User: The target is a bacterial thiamine-binding protein domain-containing protein.

Target sequence: MNVMVDLCIVPLGEGTSLSKYIAECTRILRGNGLKTTLHGFGTIIEGDWDEVFDSIKQCHLALHNELGVERITTTIKLGTRTDKAQSAEDKVNAVERLLSKP

Starting nanobody, numbered sequentially: QVQLQESGGGLVQSGGSLRLSCAASRNASRLDFMGWYRQAPGNQRELVASINNKGKAYYVDSVKGRFTISRDIAENTVYLQMNSLNPEDTAVYYCKGGRFTSTKIYTYWGKGTQVTVSS

Predicted complex (target, then binder):
């Protein structure tokens, strides 16, 4: 089953510069073959349910057990659908086509 | 540029032991963390054991009590002592190491070494 996830991983107690942790998580997600799209408040991830959640777990394990992060708060907004296949890009493209109509 | 070189893989009978070693090729940079991943066919690569930037060891539950990770900081080398091996431990084992600053993380992977446990 395919899932679309908007992922926000927040290491706590690591100061104000979190970009290096986000870059490491993005490298892990992309290294597992997942579609990832960075945006201002998180990362859109698309793929198989089990692979997406296993990869999110891998991000937590790496942050804790390699990078020494002691606390992480993660917010996930997820969606699934069974009536048709659709990507995050398809949703954006559909809206953009409506906006470009004379 | 850091290259990681693995050794110690091979074929072993169930219940046996192997010791994996991984050394960094350049003497210019001490790595902040080192660890071992493994990948069986059809699976994602998984973290098996690591020593983090604070010197603490982690083990995935399936290997706790059987595997021991250790590190020679002066030689920039990590070891994995694998005891009581079973066929489910069969995988390609990859060394990972990293160094980081306040703004960037540099990670390095070895090429992997095959570990095969026969029943």
């Amino acid at each position: 089953m395919n899932v679309m996830v908007d992922l926000c991983i927040v290491p706590l107690g690591e100061g104000t510069s979190l970009s290096k942790y986000i870059a490491e998580c993005t490298r892990i997600l992309r290294g597992n073959g997942l579609k990832t799209t960075l945006h201002g408040f998180g990362t859109i991830i698309e793929g198989d349910w089990d692979e997406v959640f296993d990869s999110i777990k891998q991000c937590h394990l790496a942050l804790h057990n390699e990078l020494g992060v002691e606390r992480i708060t993660t917010t996930i907004k997820l969606g699934t659908r069974t009536d048709k296949a659709q990507s995050a890009e398809d949703k954006v493209n559909a809206v953009e086509r409506l906006l470009s109509k004379p | 540029q850091v290259q990681l070189q693995e050794s110690g893989g091979g074929l072993v009978q169930s219940g046996g032991s192997l010791r994996l070693s991984c050394a960094a090729s350049r003497n210019a940079s001490r790595l902040d963390f080192m660890g071992w991943y493994r990948q069986a066919p059809g699976n994602q690569r998984e973290l098996v054991a690591s020593i983090n930037n604070k010197g603490k060891a982690y083990y995935v539950d399936s290997v706790k009590g059987r595997f021991t990770i250790s590190r020679d900081i002066a030689e920039n080398t990590v070891y994995l002592q694998m005891n009581s091996l079973n066929p489910e431990d069969t995988a390609v084992y990859y060394c990972k190491g990293g160094r980081f600053t306040s703004t960037k993380i540099y990670t390095y992977w070895g090429k992997g070494t095959q570990v095969t446990v026969s029943s």

Reply: All structures and binding effects here are computed rather than measured, and may be mistaken.

User: What do F100L and S102G do in the binder's CDR3?

Reply: The pair is predicted to strengthen binding and becomes the running best. L100 packs against target L67, as F100 does. Binder S102 only grazes target S17 and K20, whereas G102 makes a backbone hydrogen bond to S17, perhaps helped by glycine's flexibility. In CDR2, N52 gains a hydrogen bond to the target's H64 backbone, and N53 gains a hydrogen bond and packing with L67. Neither mutation can be credited alone.

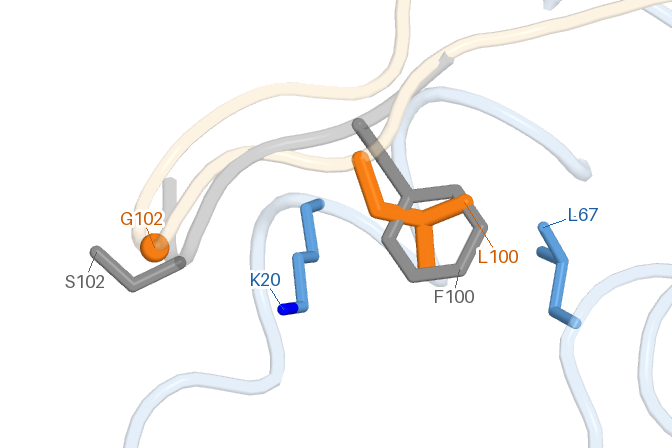
F100L and S102G near target K20 and L67, with old side chains gray, new ones orange and target residues blue. Throughout, dashed lines are the polar contacts of just the one model drawn; the text goes by what most predictions agree on, which may be fewer bonds.

User: What about Y58I in CDR2 with T103S in CDR3?

Reply: Predicted affinity decreases sharply, and no reliable pose emerges. Binder Y58 lies against target L61 and N65, while T103 hardly reaches K20. Losing the broad aromatic face may be the larger cost, though the effects are not separated.

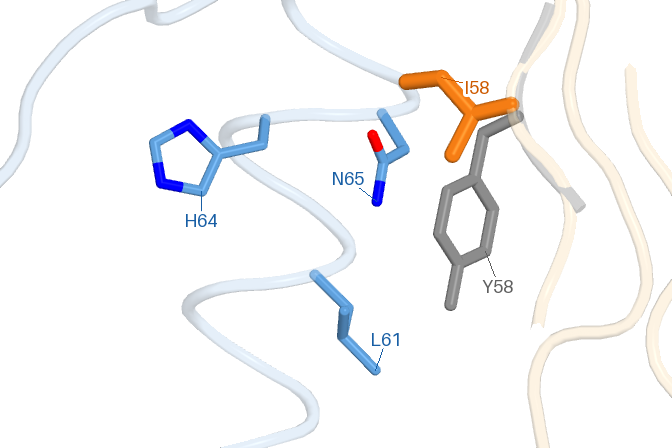
Y58I overlaid on the earlier pose, with target L61, H64 and N65.

User: And Y58Q with L100W?

Reply: The calculation strongly disfavors them and cannot place the binder with confidence. Glutamine offers target L61 less nonpolar surface than tyrosine, and tryptophan may be too bulky beside target L67. Either could be responsible.

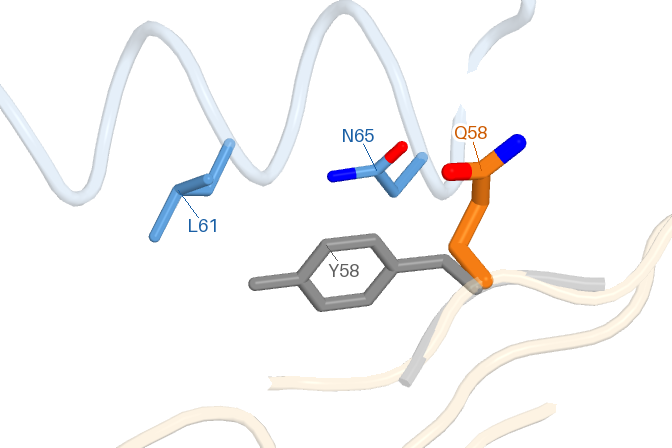
Y58Q overlaid on the earlier pose, with target L61 and N65.

User: How does Y58W fare alone?

Reply: In this background it is predicted to be highly deleterious. Tryptophan keeps an aromatic face that could cover target L61 and N65, but without a dependable pose the contacts cannot explain the loss.

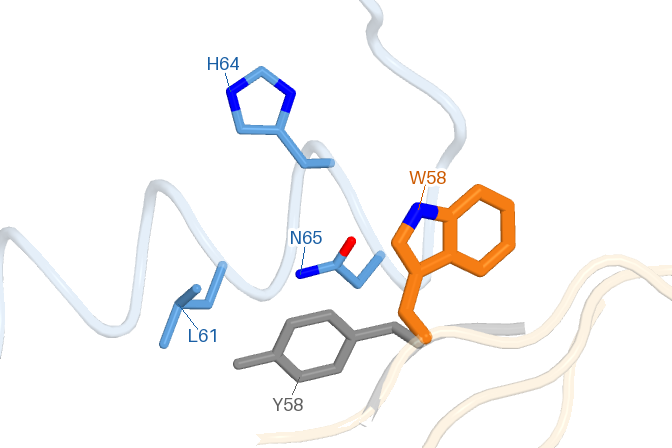
Y58W overlaid on the earlier pose, with target L61, H64 and N65.

User: What happens with N53Y in CDR2 and I105K in CDR3?

Reply: They are predicted to impair binding severely, leaving the pose uncertain. Binder N53 hydrogen-bonds to the backbone of target E66, L67 and G68, where a helix ends, and a ring may not fit there. I105 packs against target K20 and L67, so lysine would bring like charges together.

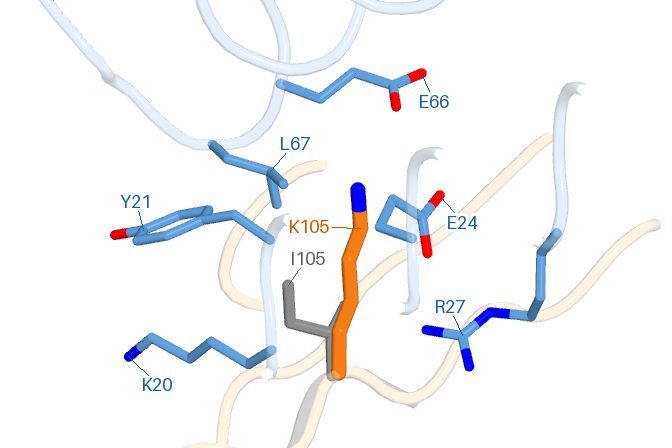
I105K overlaid on the earlier pose, with target K20, E24 and L67.

User: What does N52E do in CDR2?

Reply: Predicted affinity falls steeply, with no trustworthy pose. Binder N52 hydrogen-bonds to the target's H64 backbone and rests on N65 and E66. Glutamate is longer, cannot donate that bond and may be repelled by E66.

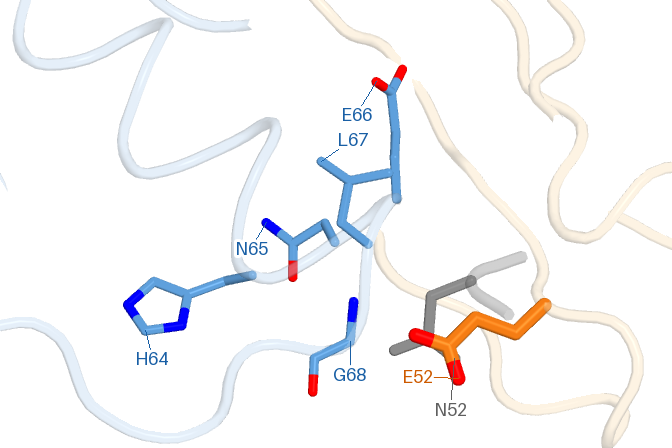
N52E overlaid on the earlier pose, with target H64, N65 and E66.

User: And F33M in CDR1?

Reply: It is predicted to weaken binding greatly, and the binder's placement becomes unclear. F33 lies across target E66 and L67. Methionine is also hydrophobic, but its flexible chain may be a poor substitute for a flat ring.

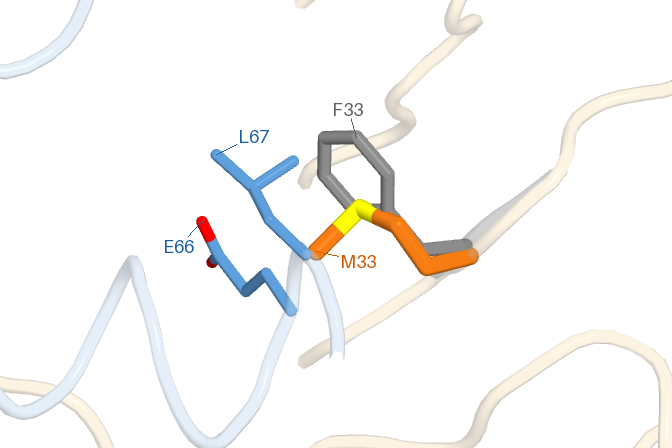
F33M overlaid on the earlier pose, with target E66 and L67.

User: What if N53Q is combined with Y58I?

Reply: This variant is heavily disfavored by the calculation and has no convincing pose. Glutamine keeps the amide but lengthens its reach, possibly misaligning it with the target backbone at L67 and G68. Isoleucine also removes the ring beside target L61, so the cause is ambiguous.

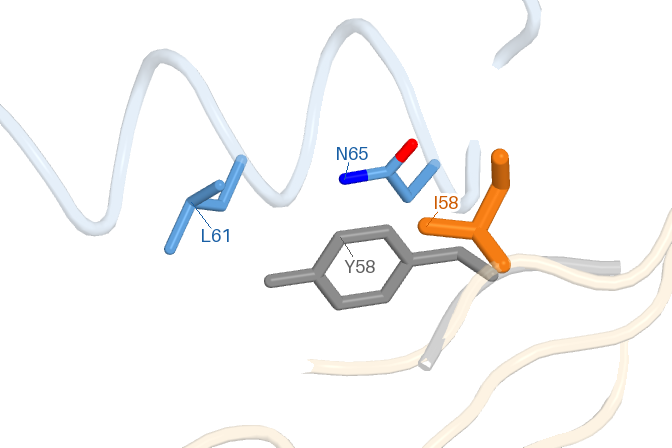
Y58I overlaid on the earlier pose, with target L61 and N65.

User: How about F33I with G102Q?

Reply: A large decrease in affinity is predicted, with no settled pose. Branched isoleucine may cover target E66 and L67 poorly, while glutamine may restrict the turn that lets binder G102 bond to target S17.

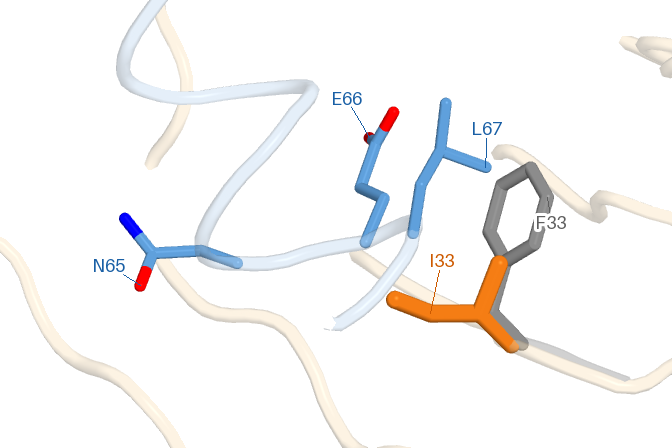
F33I overlaid on the earlier pose, with target N65, E66 and L67.

User: What is the effect of I105F?

Reply: It is predicted to be very deleterious, and the pose is unreliable. Binder I105 sits against target K20 and L67. Phenylalanine preserves the nonpolar character, so shape or size is the likelier problem.

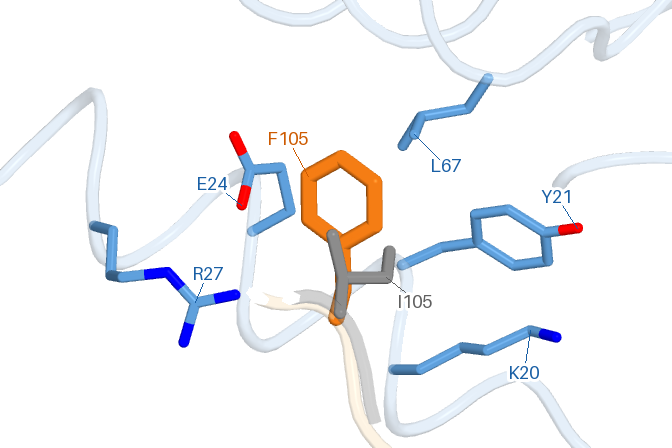
I105F overlaid on the earlier pose, with target K20, Y21 and L67.

User: And S50F in CDR2 with I105E?

Reply: Together they are predicted to impair binding badly, with no credible pose. Phenylalanine adds bulk and removes the hydroxyl with which binder S50 bonds to the target's N65 backbone. Glutamate could pair with target K20, but would also put a charge near E24 and nonpolar L67.

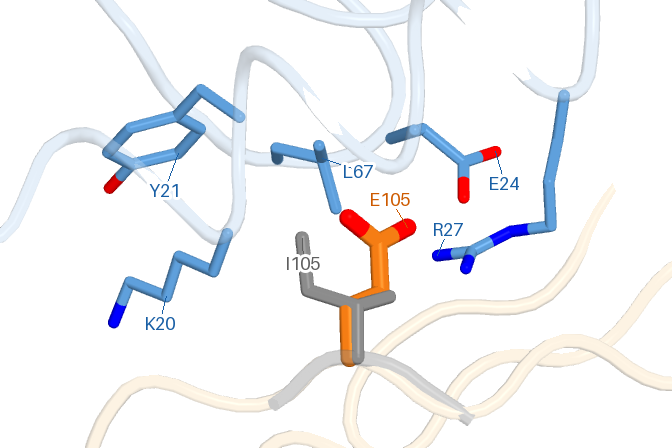
I105E overlaid on the earlier pose, with target K20, E24 and L67.

User: What about N52M?

Reply: The calculation disfavors it by a wide margin and leaves the pose unresolved. Methionine cannot replace the hydrogen bond to the target's H64 backbone. Both it and glutamate are longer than asparagine and lack its donor, suggesting a need for a short amide.

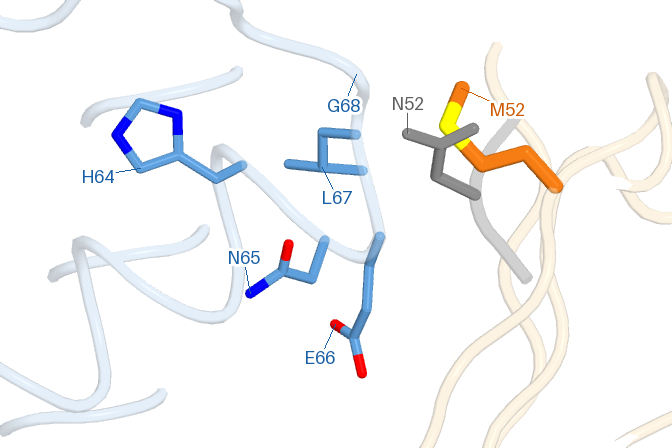
N52M overlaid on the earlier pose, with target H64, N65 and E66.

User: What does K96H do at the base of CDR3?

Reply: It is predicted to be beneficial and joins F100L and S102G in the running best. Binder K96 forms salt bridges with target E24 and E66, whereas H96 makes a hydrogen bond to E66. The contacts alone do not explain the gain, though a mostly neutral histidine may be less costly to bury than lysine.

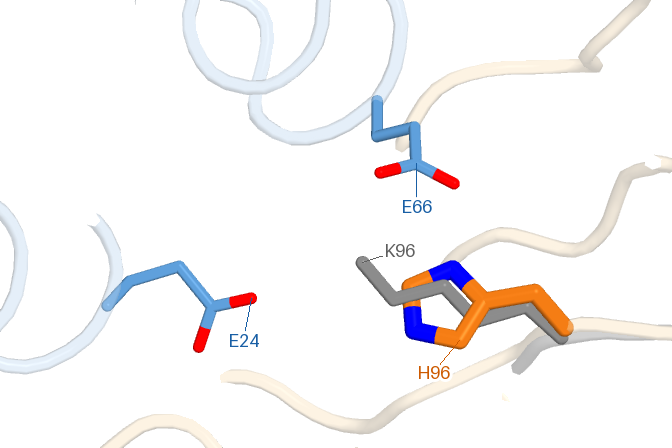
K96H with target E24 and E66.

User: How do T103S and I105G fare?

Reply: Predicted affinity decreases greatly. Binder I105 packs against target K20, Y21 and L67 in the running best, but G105 merely brushes K20 and R27. Position 103 stays peripheral. Binder T101 loses its backbone hydrogen bond to K20, while T107 gains a hydrogen bond to R27. The lost packing is the likeliest cause, though it is not isolated.

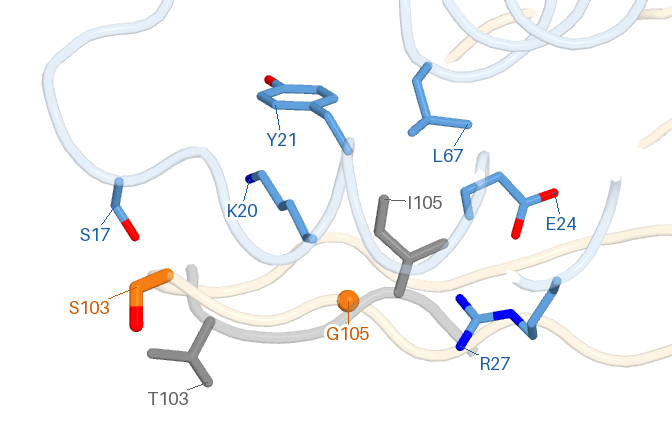
I105G and T103S with target K20, Y21, R27 and L67.

User: And N53E?

Reply: It is predicted to weaken binding. Binder N53's hydrogen bonds to target E66, L67 and G68 vanish, leaving E53 in faint contact with E66. The framework's Q44 and R45 lose their bonds to target Q58, and N52 loses its packing on N65, although G102 gains a backbone bond to K20. Glutamate's extra length and charge probably suit this acidic helix end poorly.

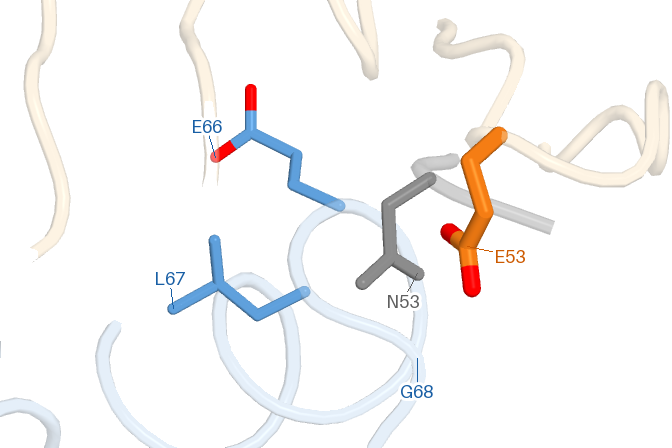
N53E with target E66, L67 and G68.

User: What happens with F33N and N53F?

Reply: The pair is strongly disfavored by the calculation, and no clear pose results. Asparagine gives up binder F33's broad packing on target E66 and L67, while phenylalanine removes N53's hydrogen-bonding amide. Either loss could matter.

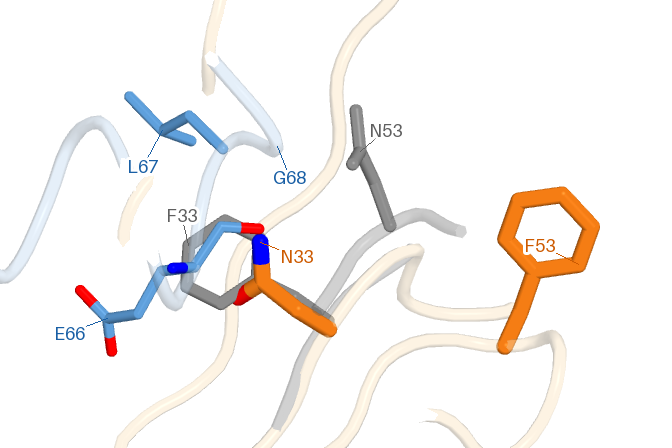
N53F and F33N overlaid on the earlier pose, with target E66, L67 and G68.

User: What about T107E in CDR3?

Reply: It is predicted to impair binding greatly, and the pose is doubtful. Binder T107 only skims target E24, so little packing is at stake. Repulsion between the glutamates is plausible, despite target R27 nearby.

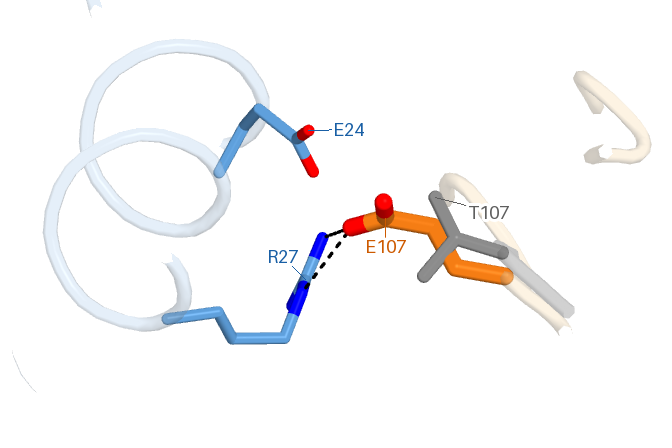
T107E with target E24 and R27.

User: And F33Y with T103R?

Reply: Predicted affinity drops sharply, without a dependable pose. Tyrosine keeps the ring against target E66 and L67 but adds a hydroxyl that may not fit. Arginine brings a positive charge near target K20. Their effects cannot be told apart.

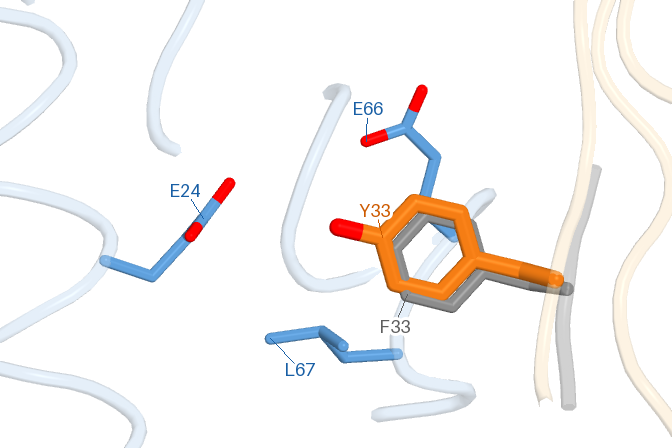
F33Y with target E24, E66 and L67.

User: What do Y58W and T103D do together?

Reply: They are predicted to improve binding and become the running best. W58 packs against target L61 and N65, as tyrosine does, and binder N52 gains packing on G68. D103 remains at the fringe of target K20, though their opposite charges may attract. Y58W alone is strongly disfavored in the earlier K96 background, so its effect may depend on H96, D103 or both.

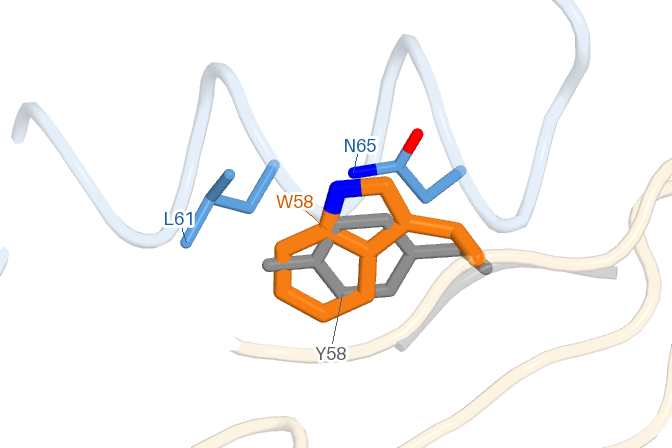
Y58W with target L61 and N65.

User: Which design is best overall, and what does this target want?

Reply: The best carries Y58W, K96H, F100L, S102G and T103D. It has a confidently modelled interface and is predicted to bind far better than the start.

Its sequence: QVQLQESGGGLVQSGGSLRLSCAASRNASRLDFMGWYRQAPGNQRELVASINNKGKAWYVDSVKGRFTISRDIAENTVYLQMNSLNPEDTAVYYCHGGRLTGDKIYTYWGKGTQVTVSS

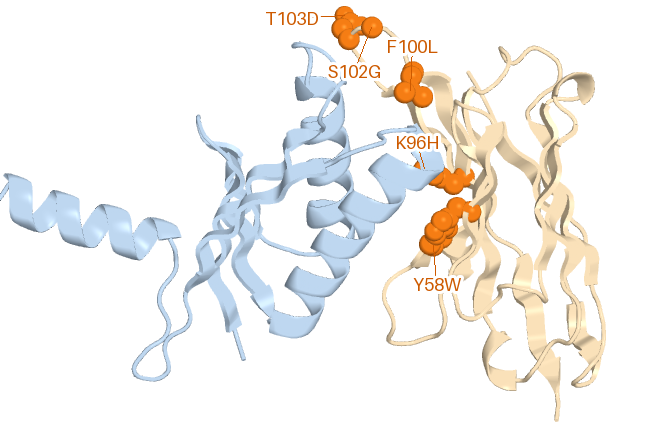
The final complex, with the target pale blue, the binder pale orange and side chains that differ from the start as orange spheres.

The predictions favor a close fit around the target's helix end and adjoining loop, from L61 to E70. Short polar side chains at binder S50, N52 and N53 hydrogen-bond to the target backbone, while Y37 and H96 bond to E66 and K54 pairs with E70. Binder F33, L100 and I105 supply nonpolar packing on L67, with I105 also reaching K20 and Y21. An aromatic residue at binder 58 covers L61 and N65, with tryptophan favored only alongside H96 and D103. Framework Q44, R45 and L47 extend the interface, though none is varied here.

The calculation argues against longer side chains at binder 52 and 53, methionine at 33, phenylalanine at 105 and glutamate at 107. Evidence against other replacements at 33, 50, 58 and 105, or for glycine at 102 and aspartate at 103, comes from paired mutations and is less certain.